Nanobody variants against a Bacillaceae N-acetyltransferase

The target is an N-acetyltransferase from Bacillaceae, possibly a single domain of it. Its site combines strands bearing nonpolar and charged side chains, a neighbouring helix and surrounding loops.

Target sequence: MLKSDRLLLRSWSLEDADDLFDYASKEEVGPNAGWMPHKTVEESKKIIQMFLMKKEVYAIYLLGENKVIGSIGLHRHKSDYSKNSFKKELEIGFALHPSYWGQGITPEAVQLILEHAFLNLEADIIWCGHFDFNERSKRVQEKCGFSYKLTKQEKLEVFGGMDVTSLYYAITKEEYINNNGTELV

Starting nanobody (VHH): EVQLVESGGGLVQPGGSLRLSCAASGFTFGEYDMYWVRQAPGKGLEWIGVILFNDLTYYNPSLKSLVTISRDNSKNTLYLQMNSLRAEDTATYYCARQTEDNYFGWISRDKIWGQGTTVTVSS

In silico complex, binder last:
Amino acid sequence: MLKSDRLLLRSWSLEDADDLFDYASKEEVGPNAGWMPHKTVEESKKIIQMFLMKKEVYAIYLLGENKVIGSIGLHRHKSDYSKNSFKKELEIGFALHPSYWGQGITPEAVQLILEHAFLNLEADIIWCGHFDFNERSKRVQEKCGFSYKLTKQEKLEVFGGMDVTSLYYAITKEEYINNNGTELV
Amino acid sequence: EVQLVESGGGLVQPGGSLRLSCAASGFTFGEYDMYWVRQAPGKGLEWIGVILFNDLTYYNPSLKSLVTISRDNSKNTLYLQMNSLRAEDTATYYCARQTEDNYFGWISRDKIWGQGTTVTVSS
């Protein structure tokens, strides 16, 4: 469980299904990250069941409003983008309810996860991708110290095979320490 | 270890039908989106379609009328039904799974591939 003054990153619960549906049903959320909008609360419940079977998948809980407003999590990075230069590589993903954009919330949640990943999970590097058209995700990644590493041309099958350009960014443990050095030592 | 093994390929006459299978092991099959992709001789990869963990299907528009994707989670098996086959459908057919389905944000498009099974459509 990870916490800031206004955010709690906690485990999901089936009771969160309505809050999940509220943001995951919006057209500007999932498609910008490569997944279809949720169509029903029952679909959202099935997704929560999937989250509960994974390690390091969190609800972004806004303490002042007692509401889940997004998701953030880590998984093992299984692609060899670094050509095995690092022992432990993770990948981060996040999404936030559009009504809460522009308030610094996503960067704040990402910083909590980076600290956890580097200090508690002993990760060496954290990867994150975004589509070239997703300027919001790009700015979040840059604000959090991620830097560009590579580009891939890909297809989004659920959108009829739409061609997309994916940019992969990363931050190493060394880069994180240099950006936040006094807080880690 | 994740393993995907395709079968059911072979020689078929134009106008014929064929059902391909993909046997999956090493993961909880019903929790993953599954893909079919093909590669004709001397050509690049062409995606065929995807069946999501919730059984929704999406197809390459150019192939939609010719193919049907289904799965049987009790047998850990993915299927591709192909009808009205043409010589241009001669290819190696692969099933695939994404490296991770995270649905909490960014989804990497990298995939874990099967060995492939060859379909030849010839008179």
């Amino acid at each position: 469980m990870l916490k800031s003054d206004r955010l709690l990153l906690r485990s999901w619960s089936l009771e969160d299904a309505d809050d999940l549906f509220d943001y995951a049903s919006k057209e500007e959320v999932g498609p910008n990250a490569g997944w279809m909008p949720h169509k029903t609360v029952e679909e959202s419940k099935k997704i929560i069941q999937m989250f509960l079977m994974k390690k390091e998948v969190y609800a972004i809980y806004l303490l002042g409003e007692n509401k889940v407003i997004g998701s953030i999590g880590l998984h093992r990075h299984k692609s060899d983008y670094s050509k095995n230069s690092f022992k432990k590589e993770l990948e981060i993903g996040f999404a936030l309810h559009p009504s809460y954009w522009g308030q610094g919330i996503t960067p704040e949640a990402v910083q909590l996860i980076l600290e956890h990943a580097f200090l508690n999970l002993e990760a060496d590097i954290i990867w994150c991708g975004h589509f070239d058209f997703n300027e919001r995700s790009k700015r979040v990644q840059e604000k959090c110290g991620f830097s560009y590493k590579l580009t891939k041309q890909e297809k989004l099958e659920v959108f009829g095979g739409m061609d997309v350009t994916s940019l992969y960014y990363a931050i190493t443990k060394e880069e994180y320490i240099n950006n936040n050095g006094t807080e880690l030592v | 270890e994740v393993q995907l093994v395709e079968s059911g390929g072979g020689l078929v006459q134009p106008g014929g039908s064929l059902r391909l299978s993909c046997a999956a092991s090493g993961f909880t099959f019903g929790e993953y989106d599954m893909y079919w992709v093909r590669q004709a001789p001397g050509k690049g990869l062409e995606w065929i379609g995807v069946i999501l963990f919730n059984d929704l299907t999406y197809y390459n528009p150019s192939l939609k009328s010719l193919v049907t994707i289904s799965r049987d989670n009790s047998k850990n098996t993915l299927y591709l039904q192909m009808n009205s086959l043409r010589a241009e459908d001669t290819a190696t057919y692969y099933c695939a799974r994404q490296t991770e389905d995270n649905y909490f944000g960014w989804i990497s498009r990298d995939k874990i591939w099967g060995q492939g099974t060859t379909v030849t459509v010839s008179s």

All structures and binding effects here are computed predictions, not experimental findings. Numbering runs sequentially along each chain, without an antibody scheme. The binder engages mainly through CDR3, supported by CDR1, CDR2 and framework W47. Each design adds paired mutations to the parent, the best design so far, so explanations for individual mutations are inferences.

With Y35F in CDR1 and Y58N in CDR2, affinity is estimated to be far lower than the parent's. Binder Y35 originally rests against target E157, and Y58 against target M36 and V158. The variant docks differently, with F35 on target K54 and N58 hydrogen-bonded to the target M53 backbone, suggesting that one or both tyrosines help set the orientation.

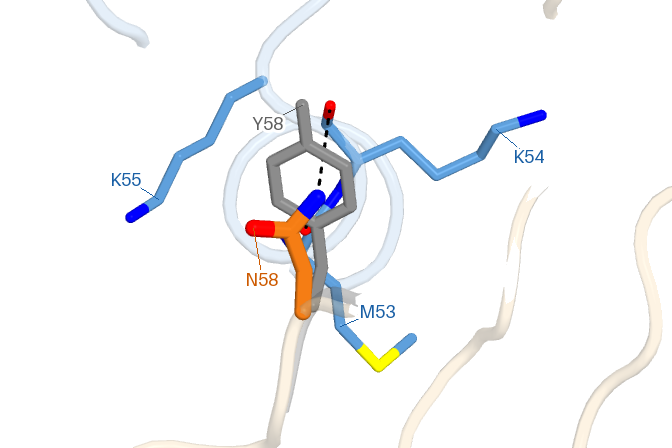
Y58N near target M53, K54 and K55, with the old binder laid onto the new pose (old side chain gray, new orange, target blue). In every panel, a dashed line is a polar contact in that particular model; a bond that most other predictions lack is treated as absent in the text.

The binder with G105K and D110L in CDR3 is predicted to fall far behind the parent. There, G105 makes a backbone hydrogen bond to target W35, while D110 bonds to target S79 and Y81 and pairs with K152. The variant cannot be placed reliably, so crowding by lysine and lost polar bonds are only possible causes.

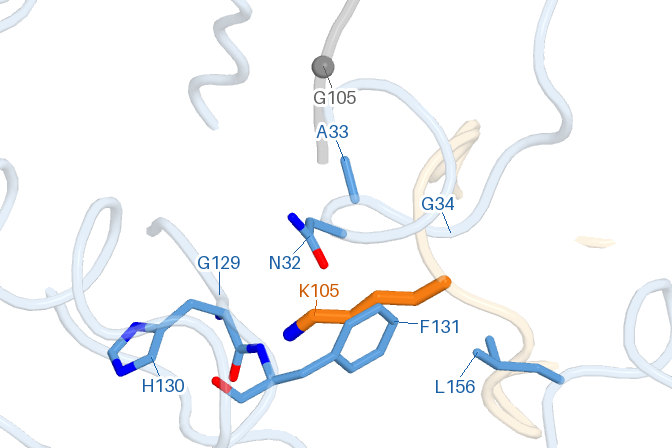
G105K overlaid on the parent's pose, near target A33, G34 and F131.

Incorporating Y58Q in CDR2 and D101P in CDR3 is expected to boost affinity. Q58 keeps the tyrosine's contact with target V158 but not M36, and P101 lies against target K54 in place of a backbone hydrogen bond. Proline may stiffen the loop, and binder R97 no longer sits near the like charge of target K78. Both mutations carry forward.

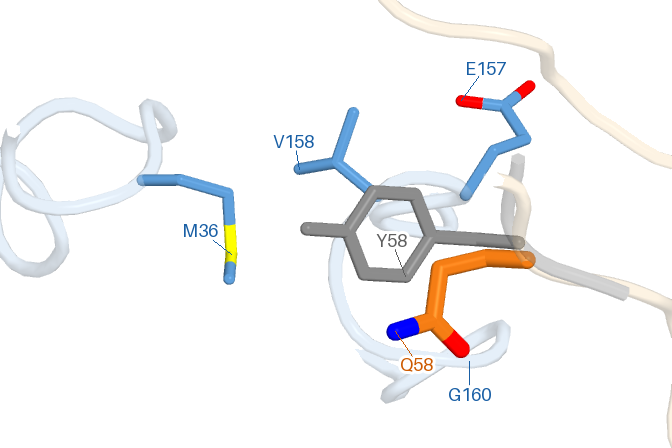
Y58Q with target M36, V158 and G160.

Against the new parent, Y35S in CDR1 with I107P in CDR3 is computed to bind far worse. S35 trades packing for a hydrogen bond with target E157, while P107 only grazes target H75, where isoleucine sat. Backbone bonds from binder F104 and S108 to target S71 and E91 disappear, suggesting that proline here distorts the loop.

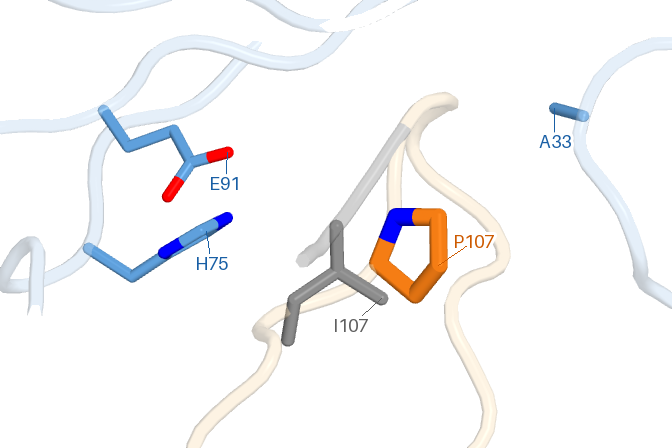
I107P with target A33, H75 and E91.

Estimated affinity for the CDR3 pair I107Q and R109K is far below the parent's. The mutations replace the isoleucine on target H75 and an arginine that lies along target E154 and L156, bonds to the K155 backbone and pairs with E157. Lysine may not reproduce that network, but there is no dependable structure to confirm this.

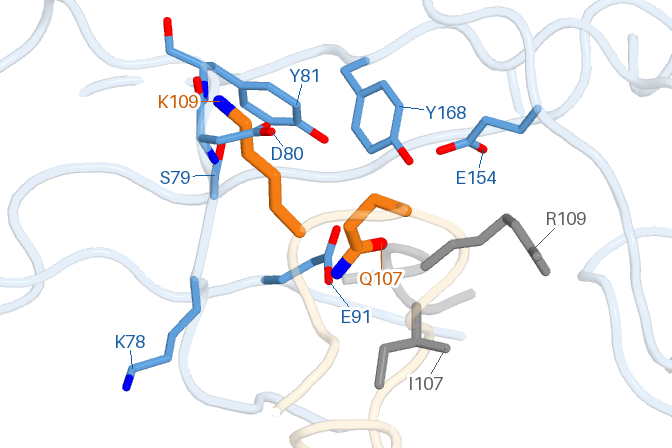
R109K and I107Q overlaid on the parent's pose, near target Y81, E91 and E154.

The binder with E100R and S108G in CDR3 is predicted to underperform the parent by a wide margin. Parental E100 forms a salt bridge with target K54, and the S108 backbone bonds to target E91. Charge reversal and added flexibility could upset both, though the variant's placement is uncertain.

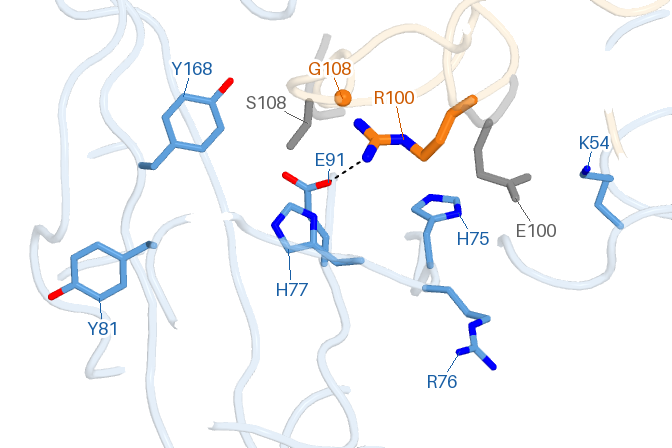
E100R and S108G with target K54, H75 and E91.

Introducing F104I and W106S in CDR3 is expected to raise affinity. I104 retains phenylalanine's contacts with target F51, G73 and H75, and its backbone pairs with target F94 instead of A95. S106 keeps a hydrogen bond to target E91 but gives up tryptophan's packing around target F131 and Y168. Smaller side chains may let the binder settle differently, since CDR1 gains contacts with target K46, Q49 and M50. This design becomes the parent.

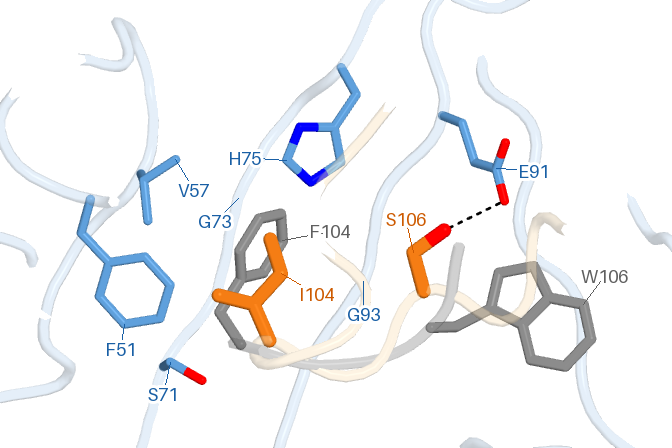
F104I and W106S with target F51, G73, H75 and E91.

Relative to that parent, N54V in CDR2 with G105L in CDR3 gives far weaker modelled binding. V54 loses asparagine's hydrogen bond to target E43. L105 reaches target V57 and G93 where glycine made only glancing contacts, but CDR1 loses contacts along the target helix, perhaps because the added bulk shifts the binder.

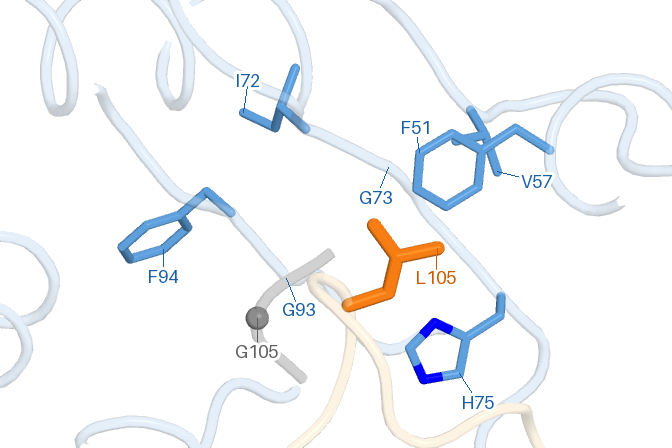
G105L with target V57, G93 and F94.

With Y32N in CDR1 and N102Q in CDR3, affinity is estimated to drop far below the parent's. Binder Y32 had lain on target M50, and N102 had hydrogen-bonded to target G34 and W35. No trustworthy arrangement emerges for the variant, leaving the cause unresolved.

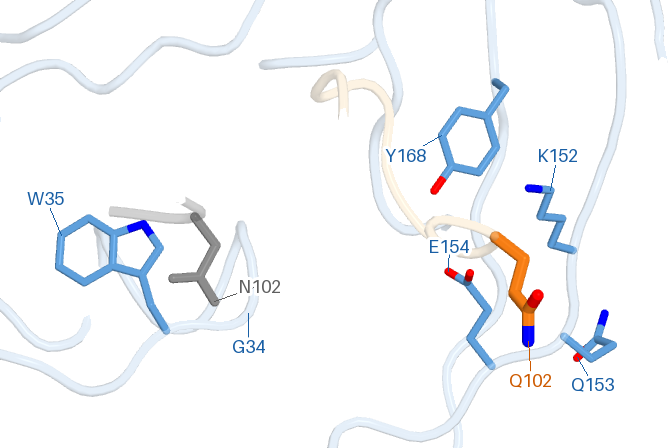
N102Q overlaid on the parent's pose, near target G34 and W35.

The binder with E31F in CDR1 and I104L in CDR3 is predicted to outbind the parent. F31 extends glutamate's contacts with target Q49 and M50 to K46 and M53, a methionine-rich helix face that plausibly suits an aromatic ring. L104 keeps the backbone bond to target F94 while exchanging target F51 and H75 for V57, S71, I72 and G93. Both mutations are kept.

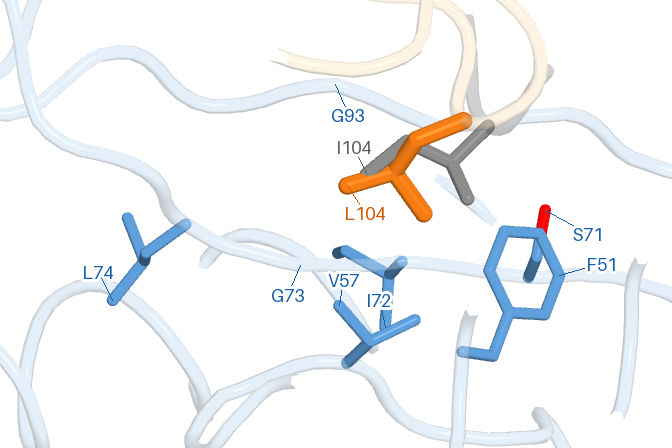
I104L with target V57, S71, I72 and G93.

Adding Y32I in CDR1 and L104M in CDR3 is expected to leave affinity about unchanged. Binder Y32 now only brushes the target, so I32 has little to lose by making no lasting contact. Methionine occupies much the same nonpolar pocket as leucine, around target V57 and I72. The parent stays.

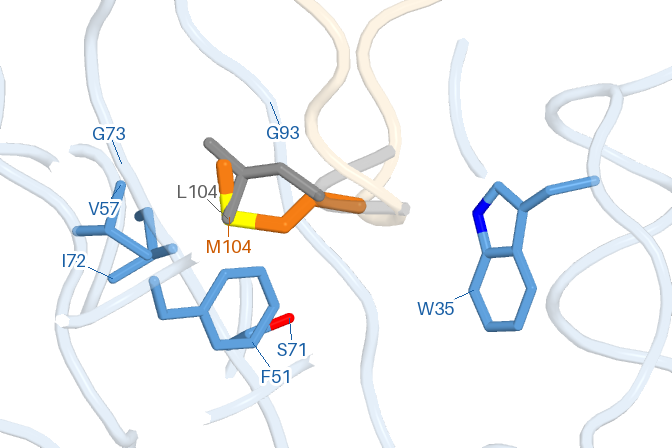
L104M with target W35, F51, V57 and I72.

Compared with the parent, F31P in CDR1 with D110F in CDR3 is computed to bind far worse. P31 keeps only target M50 from the ring's contacts, and neighbouring binder G30 loses its backbone bond to target K46. F110 leans on target K78, which aspartate scarcely reached, apparently without compensating.

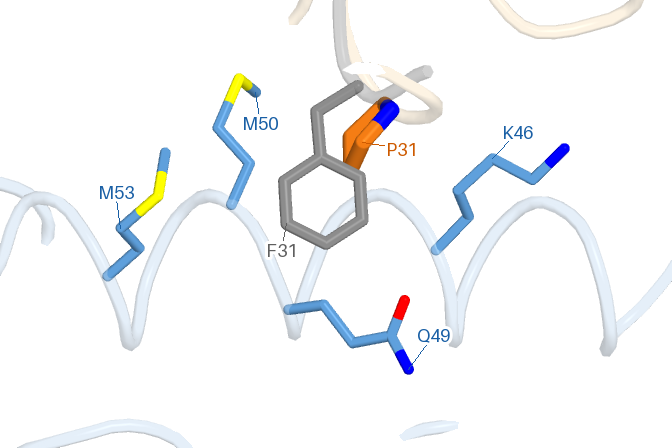
F31P with target K46, Q49, M50 and M53.

The estimated affinity with G30W in CDR1 and R109D in CDR3 is far lower than the parent's. W30 touches target K46 but loses glycine's backbone bond to it. D109 forfeits arginine's whole network along target E154 to E157, an acidic stretch likely to repel aspartate.

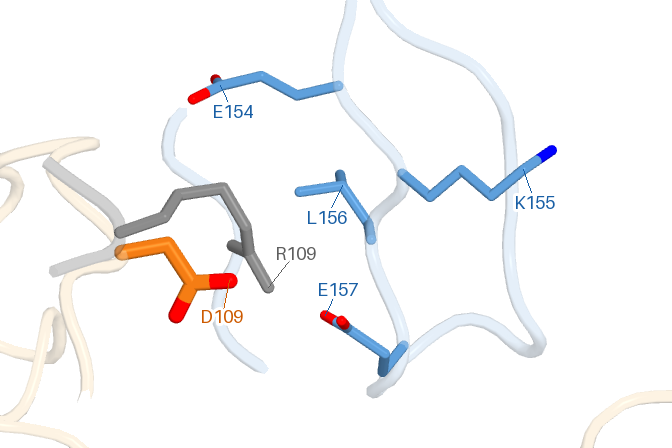
R109D with target E154, K155, L156 and E157.

The binder with L104F and I107V in CDR3 is predicted to roughly match the parent, which is retained. F104 preserves leucine's backbone bond to target F94 and its contact with V57. Parental I107 now occupies the target patch around G129, F131 and Y168 once covered by binder W106, and valine keeps much of that packing.

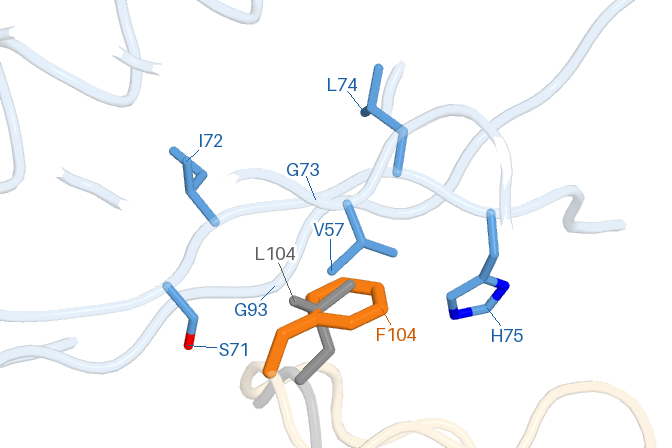
L104F with target V57, S71, G73 and H75.

Incorporating P101L and I107N in CDR3 is expected to reduce affinity. L101 keeps proline's contact with target M50 and adds K54, but frees the backbone. N107 hydrogen-bonds to target S166 and Y168 while losing A33; these bonds may not repay the cost of removing water from an amide.

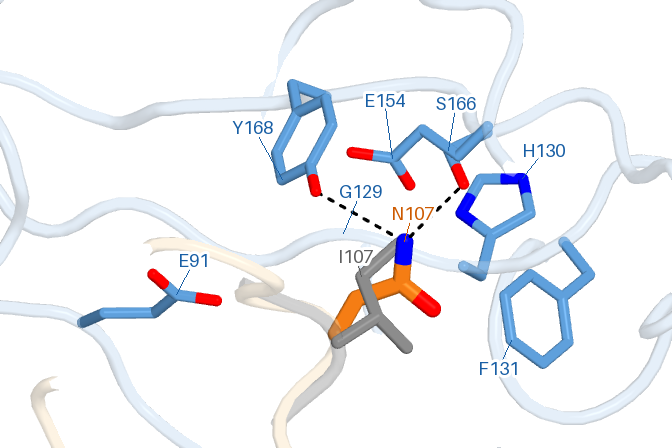
I107N with target F131, S166 and Y168.

Set against the parent, D33W in CDR1 with E100Y in CDR3 has weaker modelled binding. W33 meets target W35 and V158, where aspartate hardly made contact. Y100 stays on target H75 and bonds to the R76 backbone, but loses the salt bridge to target K54, which may outweigh the added packing.

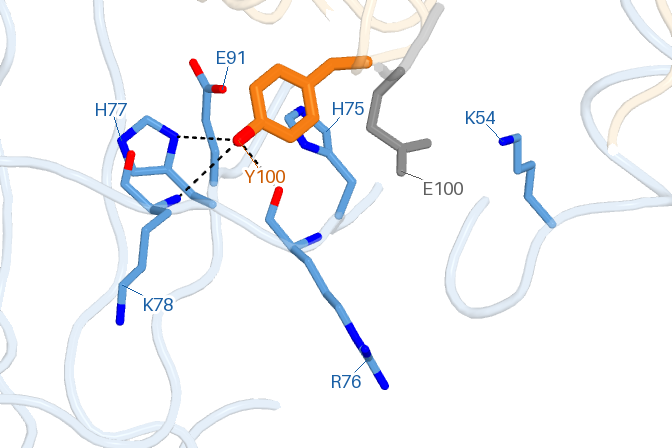
E100Y with target K54, H75 and R76.

With D33L in CDR1 and G105W in CDR3, affinity is estimated to be far beneath the parent's. L33, like aspartate, only skims target V158. W105 presses on target F51, S71 and F94 where glycine took little room, and binder N102, Y103 and L104 each lose contact with part of the site, consistent with crowding.

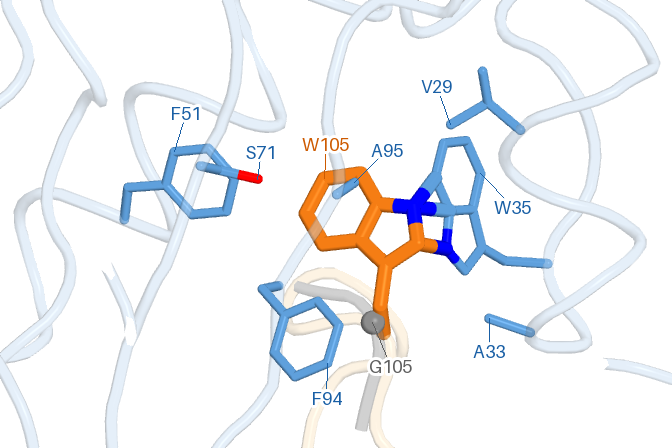
G105W with target W35, F51, S71 and F94.

The binder with G30N in CDR1 and S106D in CDR3 is predicted to underperform the parent. N30 rests on target K46 without glycine's backbone bond. D106 keeps serine's hydrogen bond to target H75 but puts a negative charge beside target E91, probably an unfavourable pairing.

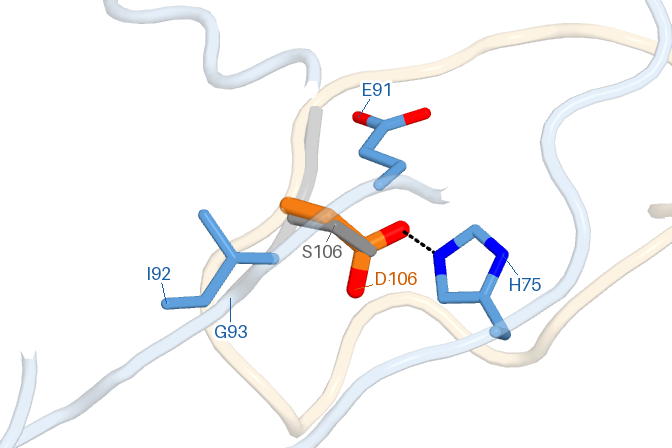
S106D with target H75 and E91.

The best design overall carries E31F, Y58Q, D101P, F104L and W106S, and is predicted to bind far better than the start, with a confidently modelled interface.

Its sequence: EVQLVESGGGLVQPGGSLRLSCAASGFTFGFYDMYWVRQAPGKGLEWIGVILFNDLTQYNPSLKSLVTISRDNSKNTLYLQMNSLRAEDTATYYCARQTEPNYLGSISRDKIWGQGTTVTVSS

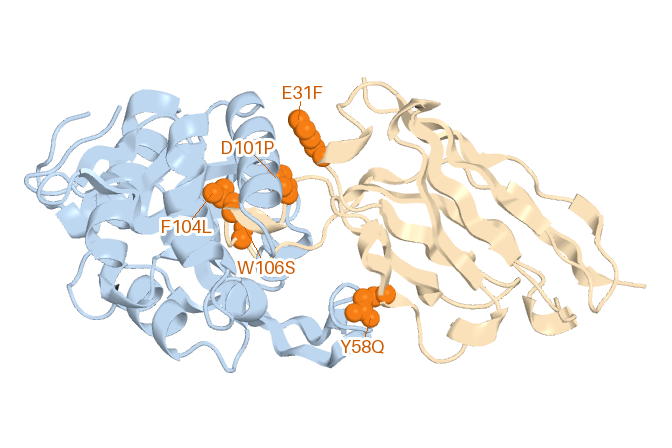
The final complex, with the target pale blue, the binder pale orange and side chains that differ from the start as orange spheres.

The predictions favor a CDR3 with nonpolar anchors at 104 and 107. Leucine, methionine and phenylalanine all appear acceptable at 104, against target V57 and G73, as do isoleucine and valine at 107, against target F131 and Y168. Between them, the favored loop has glycine at 105 and a small, neutral serine at 106. Charges complement the target, with binder E100 facing target K54, and binder R109 and K111 facing target E157. Along the target helix, the preferred binder has G30, an aromatic ring at 31 and a hydrogen-bonding N54, while binder Y35, W47 and Q58 cover the target loop around E157 and V158.

With the caution that every mutation had a partner, the predictions argue against bulk at binder position 105, acids at 106 or 109, proline or amides at 107, proline at 31, and losing the charge at 100. Proline at 101 belongs to the favored combination, so the value of stiffening the loop seems to depend on where it is applied.